# Mutating a minibinder against peptidyl-tRNA hydrolase

The target was peptidyl-tRNA hydrolase from a Candidatus Bathyarchaeota archaeon.

Target sequence: MNKEKRKGQKDTPQPFGYKQAIILRIDLNMSCGKAAVQACHGAVSASEETKKRHPQWFRNWMQEGQRKIVLKANSKEELQELEKKAKKLDIPTYLVSDMGLTELPPGTITALGIGPAPSNLIDKVTGTLSLY

Starting binder: QSRMERPVNILAADAEPEELDEMLAYARKLGSPEAVRLVSDYARDPEEVSPGKIISALERGWEAQQ

Every structure here was modelled, and every verdict on binding was a prediction drawn from the modelled interface, not a measurement.

## Ala13→Val and Glu16→Val

Both mutations lay in a binder loop, where Ala13 grazed the target's Asn120 and Lys124 and Glu16 had no consistent partner. With the valines present, the binder's hold was predicted to loosen, so the starting design remained the reference. No reliable pose emerged. Perhaps β-branched side chains suited this loop poorly.

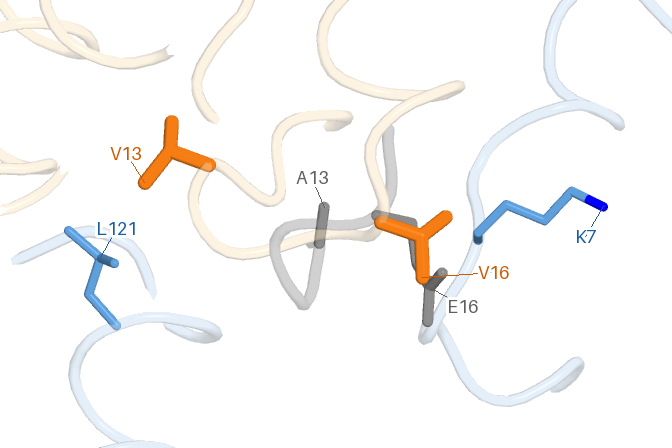
Ala13→Val and Glu16→Val overlaid on the earlier pose, with old side chains gray, new ones orange, and target residues Lys7 and Leu121 blue. In every panel, a dashed line is a polar contact in that particular model; only those that persist from model to model count as bonds in the text.

## Arg6→Leu, Ile10→Arg, Glu19→Gln and Glu63→Ser

Binder Arg6, in helix 1, brushed target Asn60, while Ile10 and Glu19 made no lasting contact. Glu63, in helix 4, formed a salt bridge with target Arg59. Relative to the reference, the set seemed to disfavor the modelled complex and was dropped. The binder's placement became uncertain. Serine cannot keep that salt bridge, but any of the mutations could have contributed.

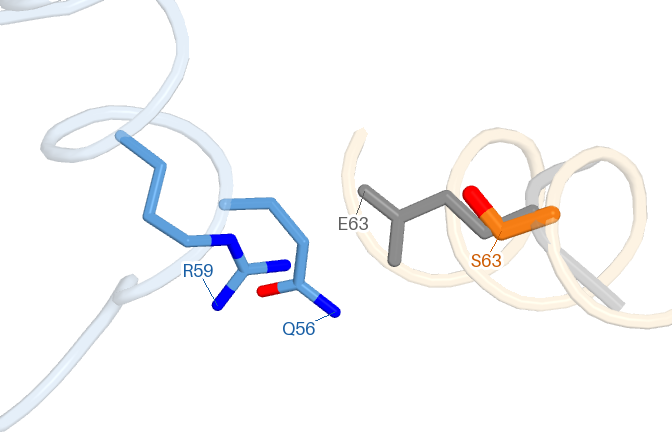
Glu63→Ser overlaid on the earlier pose, beside target Gln56 and Arg59.

## Pro7→Phe

Pro7 sat in the binder's helix 1 without steadily touching the target. Phenylalanine made for a better predicted binder, which became the reference. Phe7 found no partner either, but the pose shifted: binder Asn9 took over from Leu11 in hydrogen-bonding to target Asn120, and binder Val8 left target Gly17 and Tyr18. The benefit was probably indirect, since replacing proline restores a backbone NH and can let a helix settle differently.

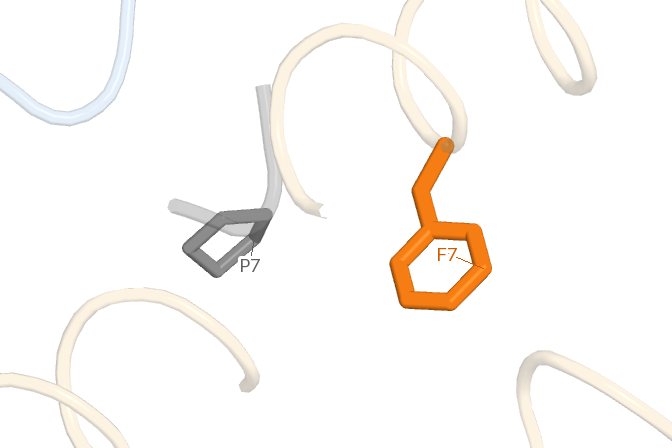
Pro7→Phe, with the old binder overlaid on the new pose.

## Gln1→Arg, Asn9→Leu, Gly52→Arg and Ser56→Glu

Binder Gln1 was free of the target, but Asn9 hydrogen-bonded to target Asn120. In helix 4, Gly52 bonded backbone to backbone with target Leu89, and Ser56 bonded to target His54. In silico, affinity declined steeply, and the reference stood. The model could not place this design. Arginine may have crowded the close backbone approach that glycine allowed, and leucine could not replace asparagine's side-chain bond.

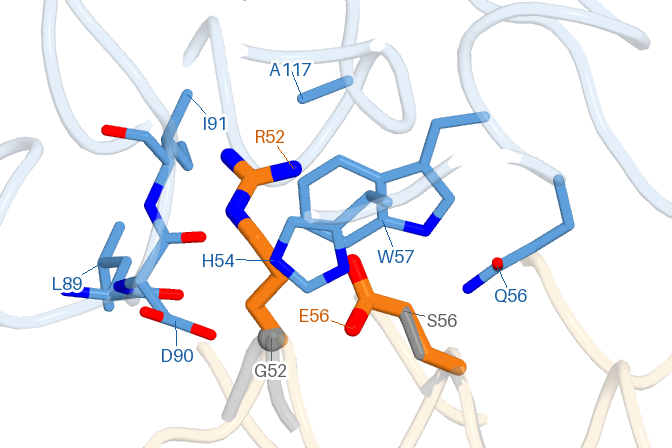
Gly52→Arg and Ser56→Glu overlaid on the earlier pose, near target His54, Leu89 and Asp90.

## Ser50→Asn

Binder Ser50, in the loop before helix 4, hydrogen-bonded to the backbone of target Lys88 and rested against Leu89 and Asp90. With asparagine there, the predicted hold loosened greatly, so serine stayed. No trustworthy pose remained. The longer amide probably could not fit where a small hydroxyl had reached the target's backbone.

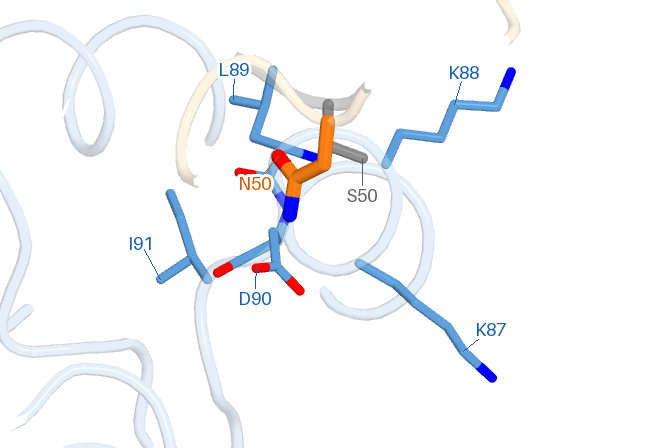
Ser50→Asn overlaid on the earlier pose, beside target Lys88, Leu89 and Asp90.

## Leu11→Glu and Ala12→Asp

Late in helix 1, binder Leu11 skimmed target Lys124, while Ala12 lay against target Asn120 and bonded through its backbone to Lys124. Relative to the reference, the pair appeared to strongly disfavor the computed complex and was discarded. The binding geometry was unresolved. Acids might look attractive near lysine, but aspartate is a poor helix former, and burying its charge may have been costly.

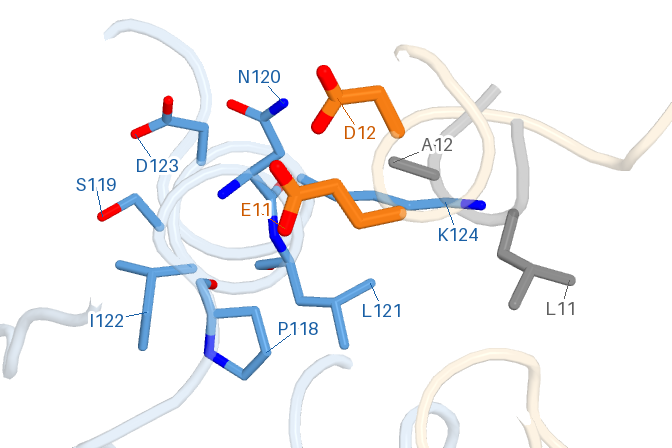
Leu11→Glu and Ala12→Asp overlaid on the earlier pose, near target Asn120, Asp123 and Lys124.

## Gln1→His, Glu59→Ile, Arg60→His and Trp62→Tyr

In helix 4, binder Glu59 hydrogen-bonded to target Tyr18 and Trp57 and leaned on target Gln56, which binder Arg60 just reached. Binder Gln1 and Trp62 had no stable contacts. These mutations made for a far worse predicted binder and were not kept. No dependable pose was found. Isoleucine's inability to accept glutamate's hydrogen bonds was a plausible cause, though it was not tested alone.

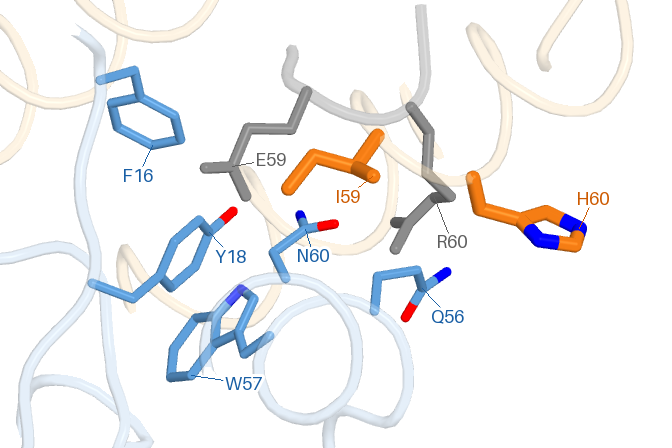
Glu59→Ile and Arg60→His near target Tyr18, Gln56 and Trp57.

## Ala12→Lys and Glu59→Phe

This design changed both binder Ala12, beside target Asn120 and Lys124, and Glu59, the partner of target Tyr18 and Trp57. Computed affinity fell far below the reference, which was retained. With no convincing pose, the reasons were conjectural: lysine may have repelled target Lys124, and phenylalanine offered no substitute for the carboxylate.

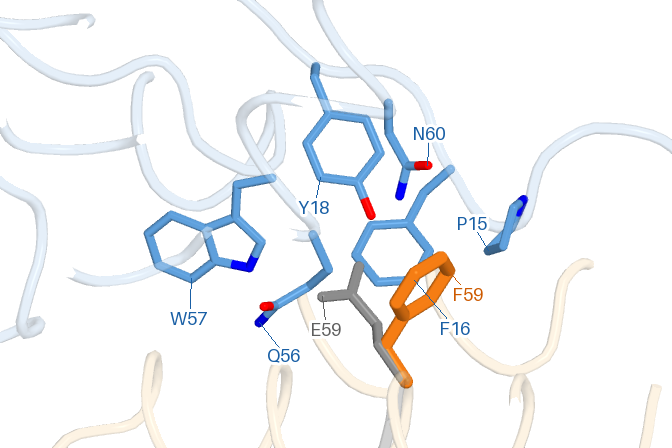
Glu59→Phe overlaid on the earlier pose, among target Phe16, Tyr18 and Trp57.

## Gln1→His, Met4→Leu, Pro51→Arg and Ser56→Gln

Binder Gln1 and Met4 lacked steady partners, whereas Pro51 packed against target Leu89 and Ser56 bonded to target His54. With these mutations present, the hold was predicted to slacken sharply, and none was carried forward. The complex was poorly defined. Proline suits both the start of a helix and a leucine neighbor, so its loss was a reasonable, if unproven, suspect.

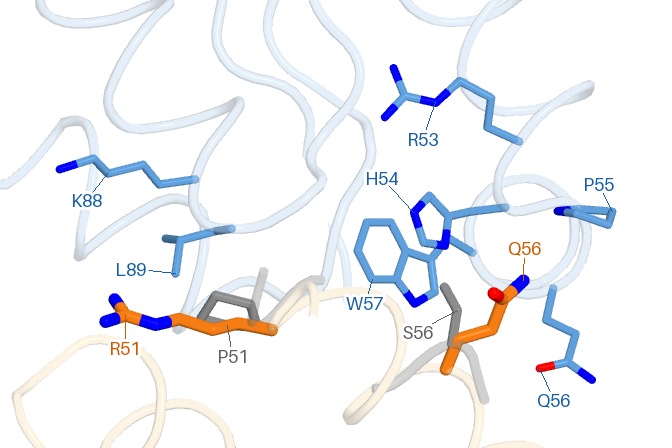
Pro51→Arg and Ser56→Gln with target His54, Lys88 and Leu89.

## Ser50→Asp

Here an acid replaced the binder serine that bonded to the backbone of target Lys88 and touched Leu89 and Asp90. The mutation seemed to heavily disfavor complex formation in the model, leaving the reference unchanged. Again there was no credible pose. Repulsion from target Asp90 was possible, but neutral asparagine had also fared badly, pointing to size or hydrogen-bond geometry as the shared problem.

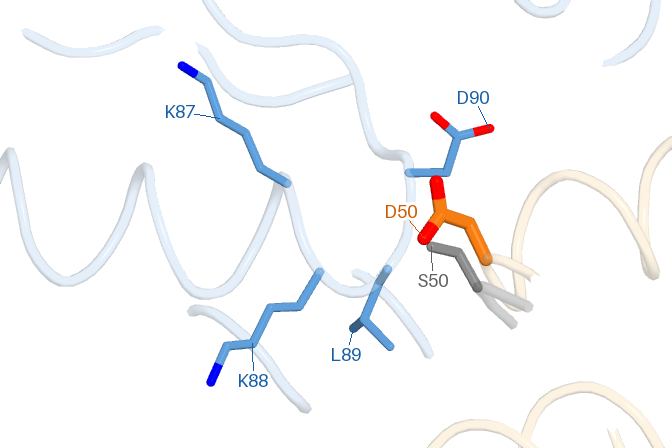
Ser50→Asp beside target Lys88, Leu89 and Asp90.

## Gln1→Arg, Met4→Trp, Val8→Met and Glu59→Tyr

Binder Val8 rested on target Pro118 and Glu59 bonded to target Tyr18 and Trp57, while Gln1 and Met4 were unengaged. The bulkier set made for a much poorer predicted binder and was set aside. It could not be positioned with confidence. Every replacement of Glu59 so far had accompanied a large decline, suggesting that the carboxylate mattered, although other mutations were always present.

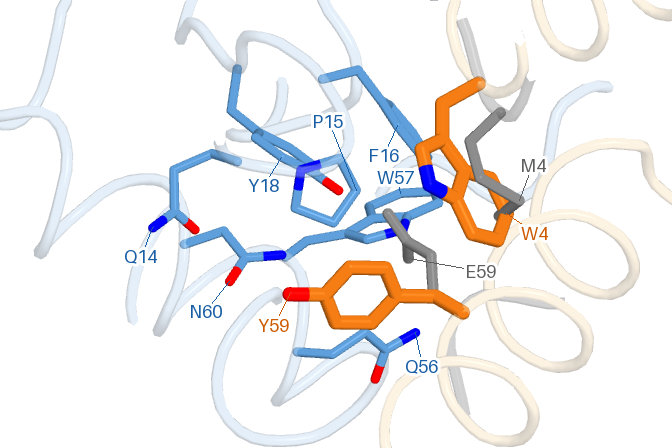
Glu59→Tyr and Met4→Trp overlaid on the earlier pose, near target Pro15, Phe16, Tyr18 and Trp57.

## Ser56→Gln and Trp62→Phe

In helix 4, binder Ser56 hydrogen-bonded to target His54, and Trp62 made no persistent contact. In silico, affinity improved greatly, and this design became the reference. The binder's new Gln56 lay against target His54 and reached the backbone of Arg53 with a hydrogen bond. Binder Ile55 gained packing against target Leu121, although Glu59 lost its bond to target Tyr18. Since Phe62 remained unengaged, glutamine's longer reach seemed the likelier explanation.

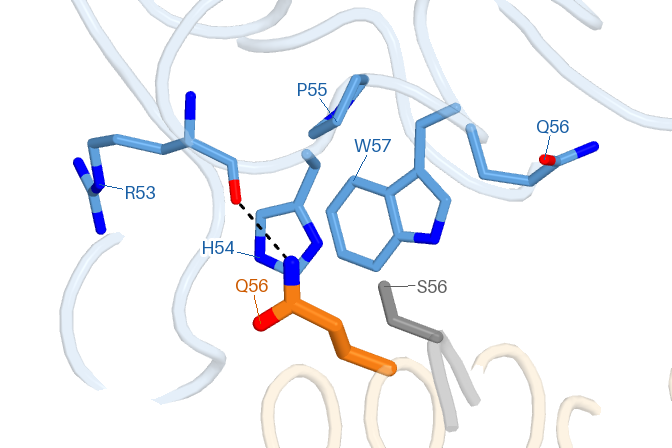
Ser56→Gln beside target Arg53 and His54.

## Leu11→Tyr and Glu63→Ile

Both binder residues were now peripheral, Leu11 grazing target Lys124 and Glu63 grazing target Gln56 and Arg59. With tyrosine and isoleucine in place, the expected hold weakened severely, and the pair was rejected. No settled pose appeared, and the loss of such light contacts did not explain so large a decline.

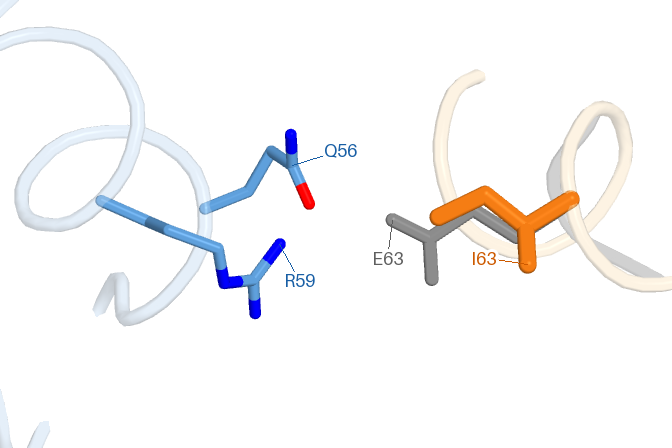
Glu63→Ile overlaid on the earlier pose, near target Gln56 and Arg59.

## Gln56→Ser

This reversion kept Phe62 but removed the binder glutamine that touched target Arg53 and His54. Relative to the reference, it seemed to greatly disfavor the modelled complex and was not adopted. Serine bonded to target His54 again and binder Glu59 recovered target Tyr18, but the Arg53 bond went, as did binder Ile55's packing against target Leu121. This isolated glutamine's value in that pose, probably a matter of reach.

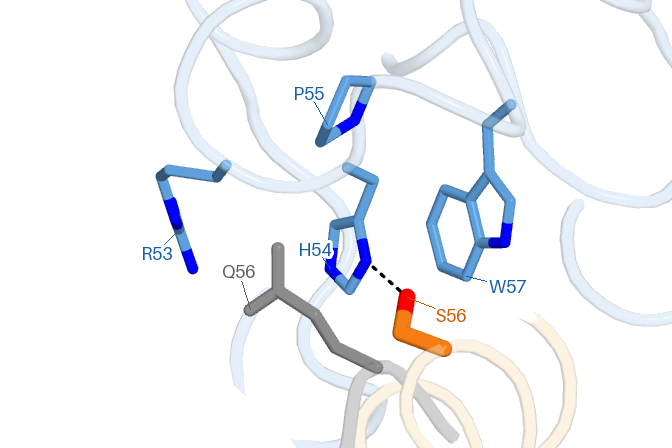
Gln56→Ser beside target Arg53, His54 and Trp57.

## Met4→Phe, Asn9→Asp, Ala12→Thr and Gln56→Ser

In the binder's helix 1, Met4 had no regular partner, Asn9 bonded to target Asn120, and Ala12 touched target Asn120 and Lys124. Binder Gln56 engaged target Arg53 and His54. Together the mutations made for a better predicted binder, the new reference.

The pose shifted. Binder Phe4 packed against target Pro15 and Phe16, Asp9 formed a salt bridge with target Lys124, and Thr12 leaned on the same lysine. Binder Ser56 hydrogen-bonded to the target's His54 and Gln56. Binder Glu5 and Val8 gained contact with target Asn120, while Val8 left target Pro118 and Ile55 left target Leu121. Because serine alone had hurt, the helix 1 mutations probably supplied the gain through aromatic packing and charge pairing, though their shares could not be separated.

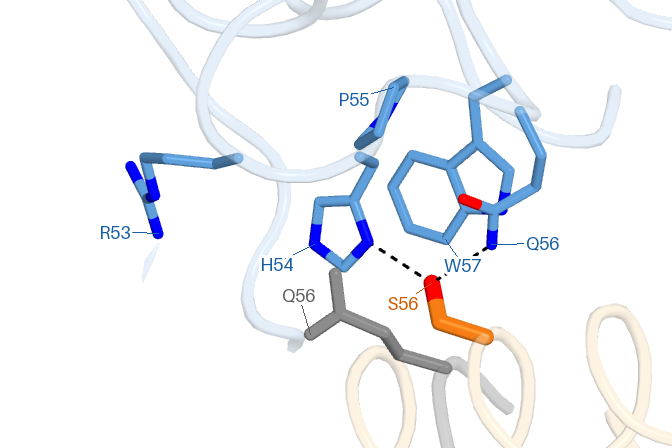
Binder Gln56→Ser with the target's Arg53, His54 and Gln56.

## Ser56→Gln and Glu63→Gln

Binder Ser56 now bonded to the target's His54 and Gln56, and binder Glu63 formed a salt bridge with target Arg59. Computed affinity dropped far below the reference, so neither mutation was kept. The glutamine at binder position 56 bonded to and packed against target His54 without regaining Arg53. Binder Gln63 lost the salt bridge and only brushed target Gln56, while binder Val8 and Glu59 lost their packing against target Lys124 and Gln56, respectively. The missing charge may have been responsible, or glutamine at 56 may have suited only the earlier pose.

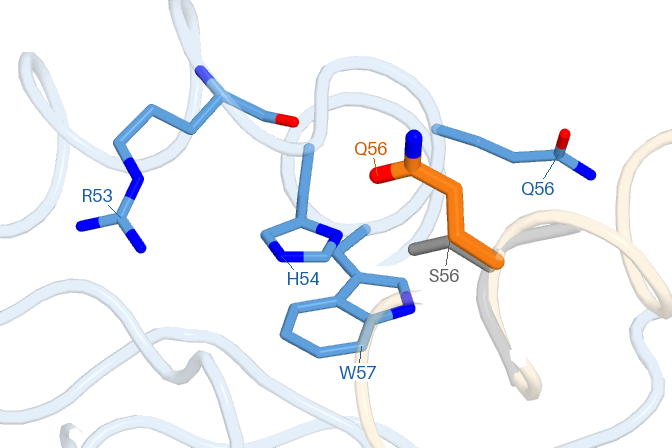
Binder Ser56→Gln with the target's Arg53, His54, Gln56 and Trp57.

## The final design and what the predictions favor

The best design carried Met4→Phe, Pro7→Phe, Asn9→Asp, Ala12→Thr and Trp62→Phe. Its interface was confidently modelled, and its predicted binding was far better than at the start.

Final binder: QSRFERFVDILTADAEPEELDEMLAYARKLGSPEAVRLVSDYARDPEEVSPGKIISALERGFEAQQ

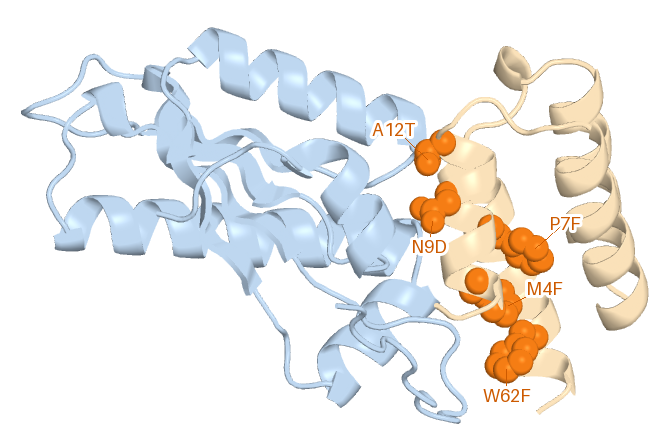
The final complex, with the target pale blue, the binder pale orange, and side chains that differ from the start as orange spheres.

The predictions favor a binder that covers the target's Pro13, Pro15 and Phe16 with nonpolar side chains: phenylalanines at 4 and 62, supported by Val8 and Ile55. Along helix 1, they favor phenylalanine over proline at 7, Glu5 against target Asn120, and an acid at 9 with threonine at 12 to meet target Lys124.

Around target Leu89, they favor the compact binder segment Ser50, Pro51 and Gly52, with Lys53 against target Asp90. Further along helix 4, they favor glutamate at 59 for target Tyr18 and Trp57, and at 63 for target Arg59. Position 56 appears to need a neutral hydrogen-bonding side chain matched to the pose, which was serine in the final design.

The clearest mutations to avoid are asparagine and aspartate at 50. Arginine at 51 or 52, charge at 12, hydrophobic or aromatic residues at 59, and loss of the acid at 63 also look unfavorable, although each was seen only alongside other mutations.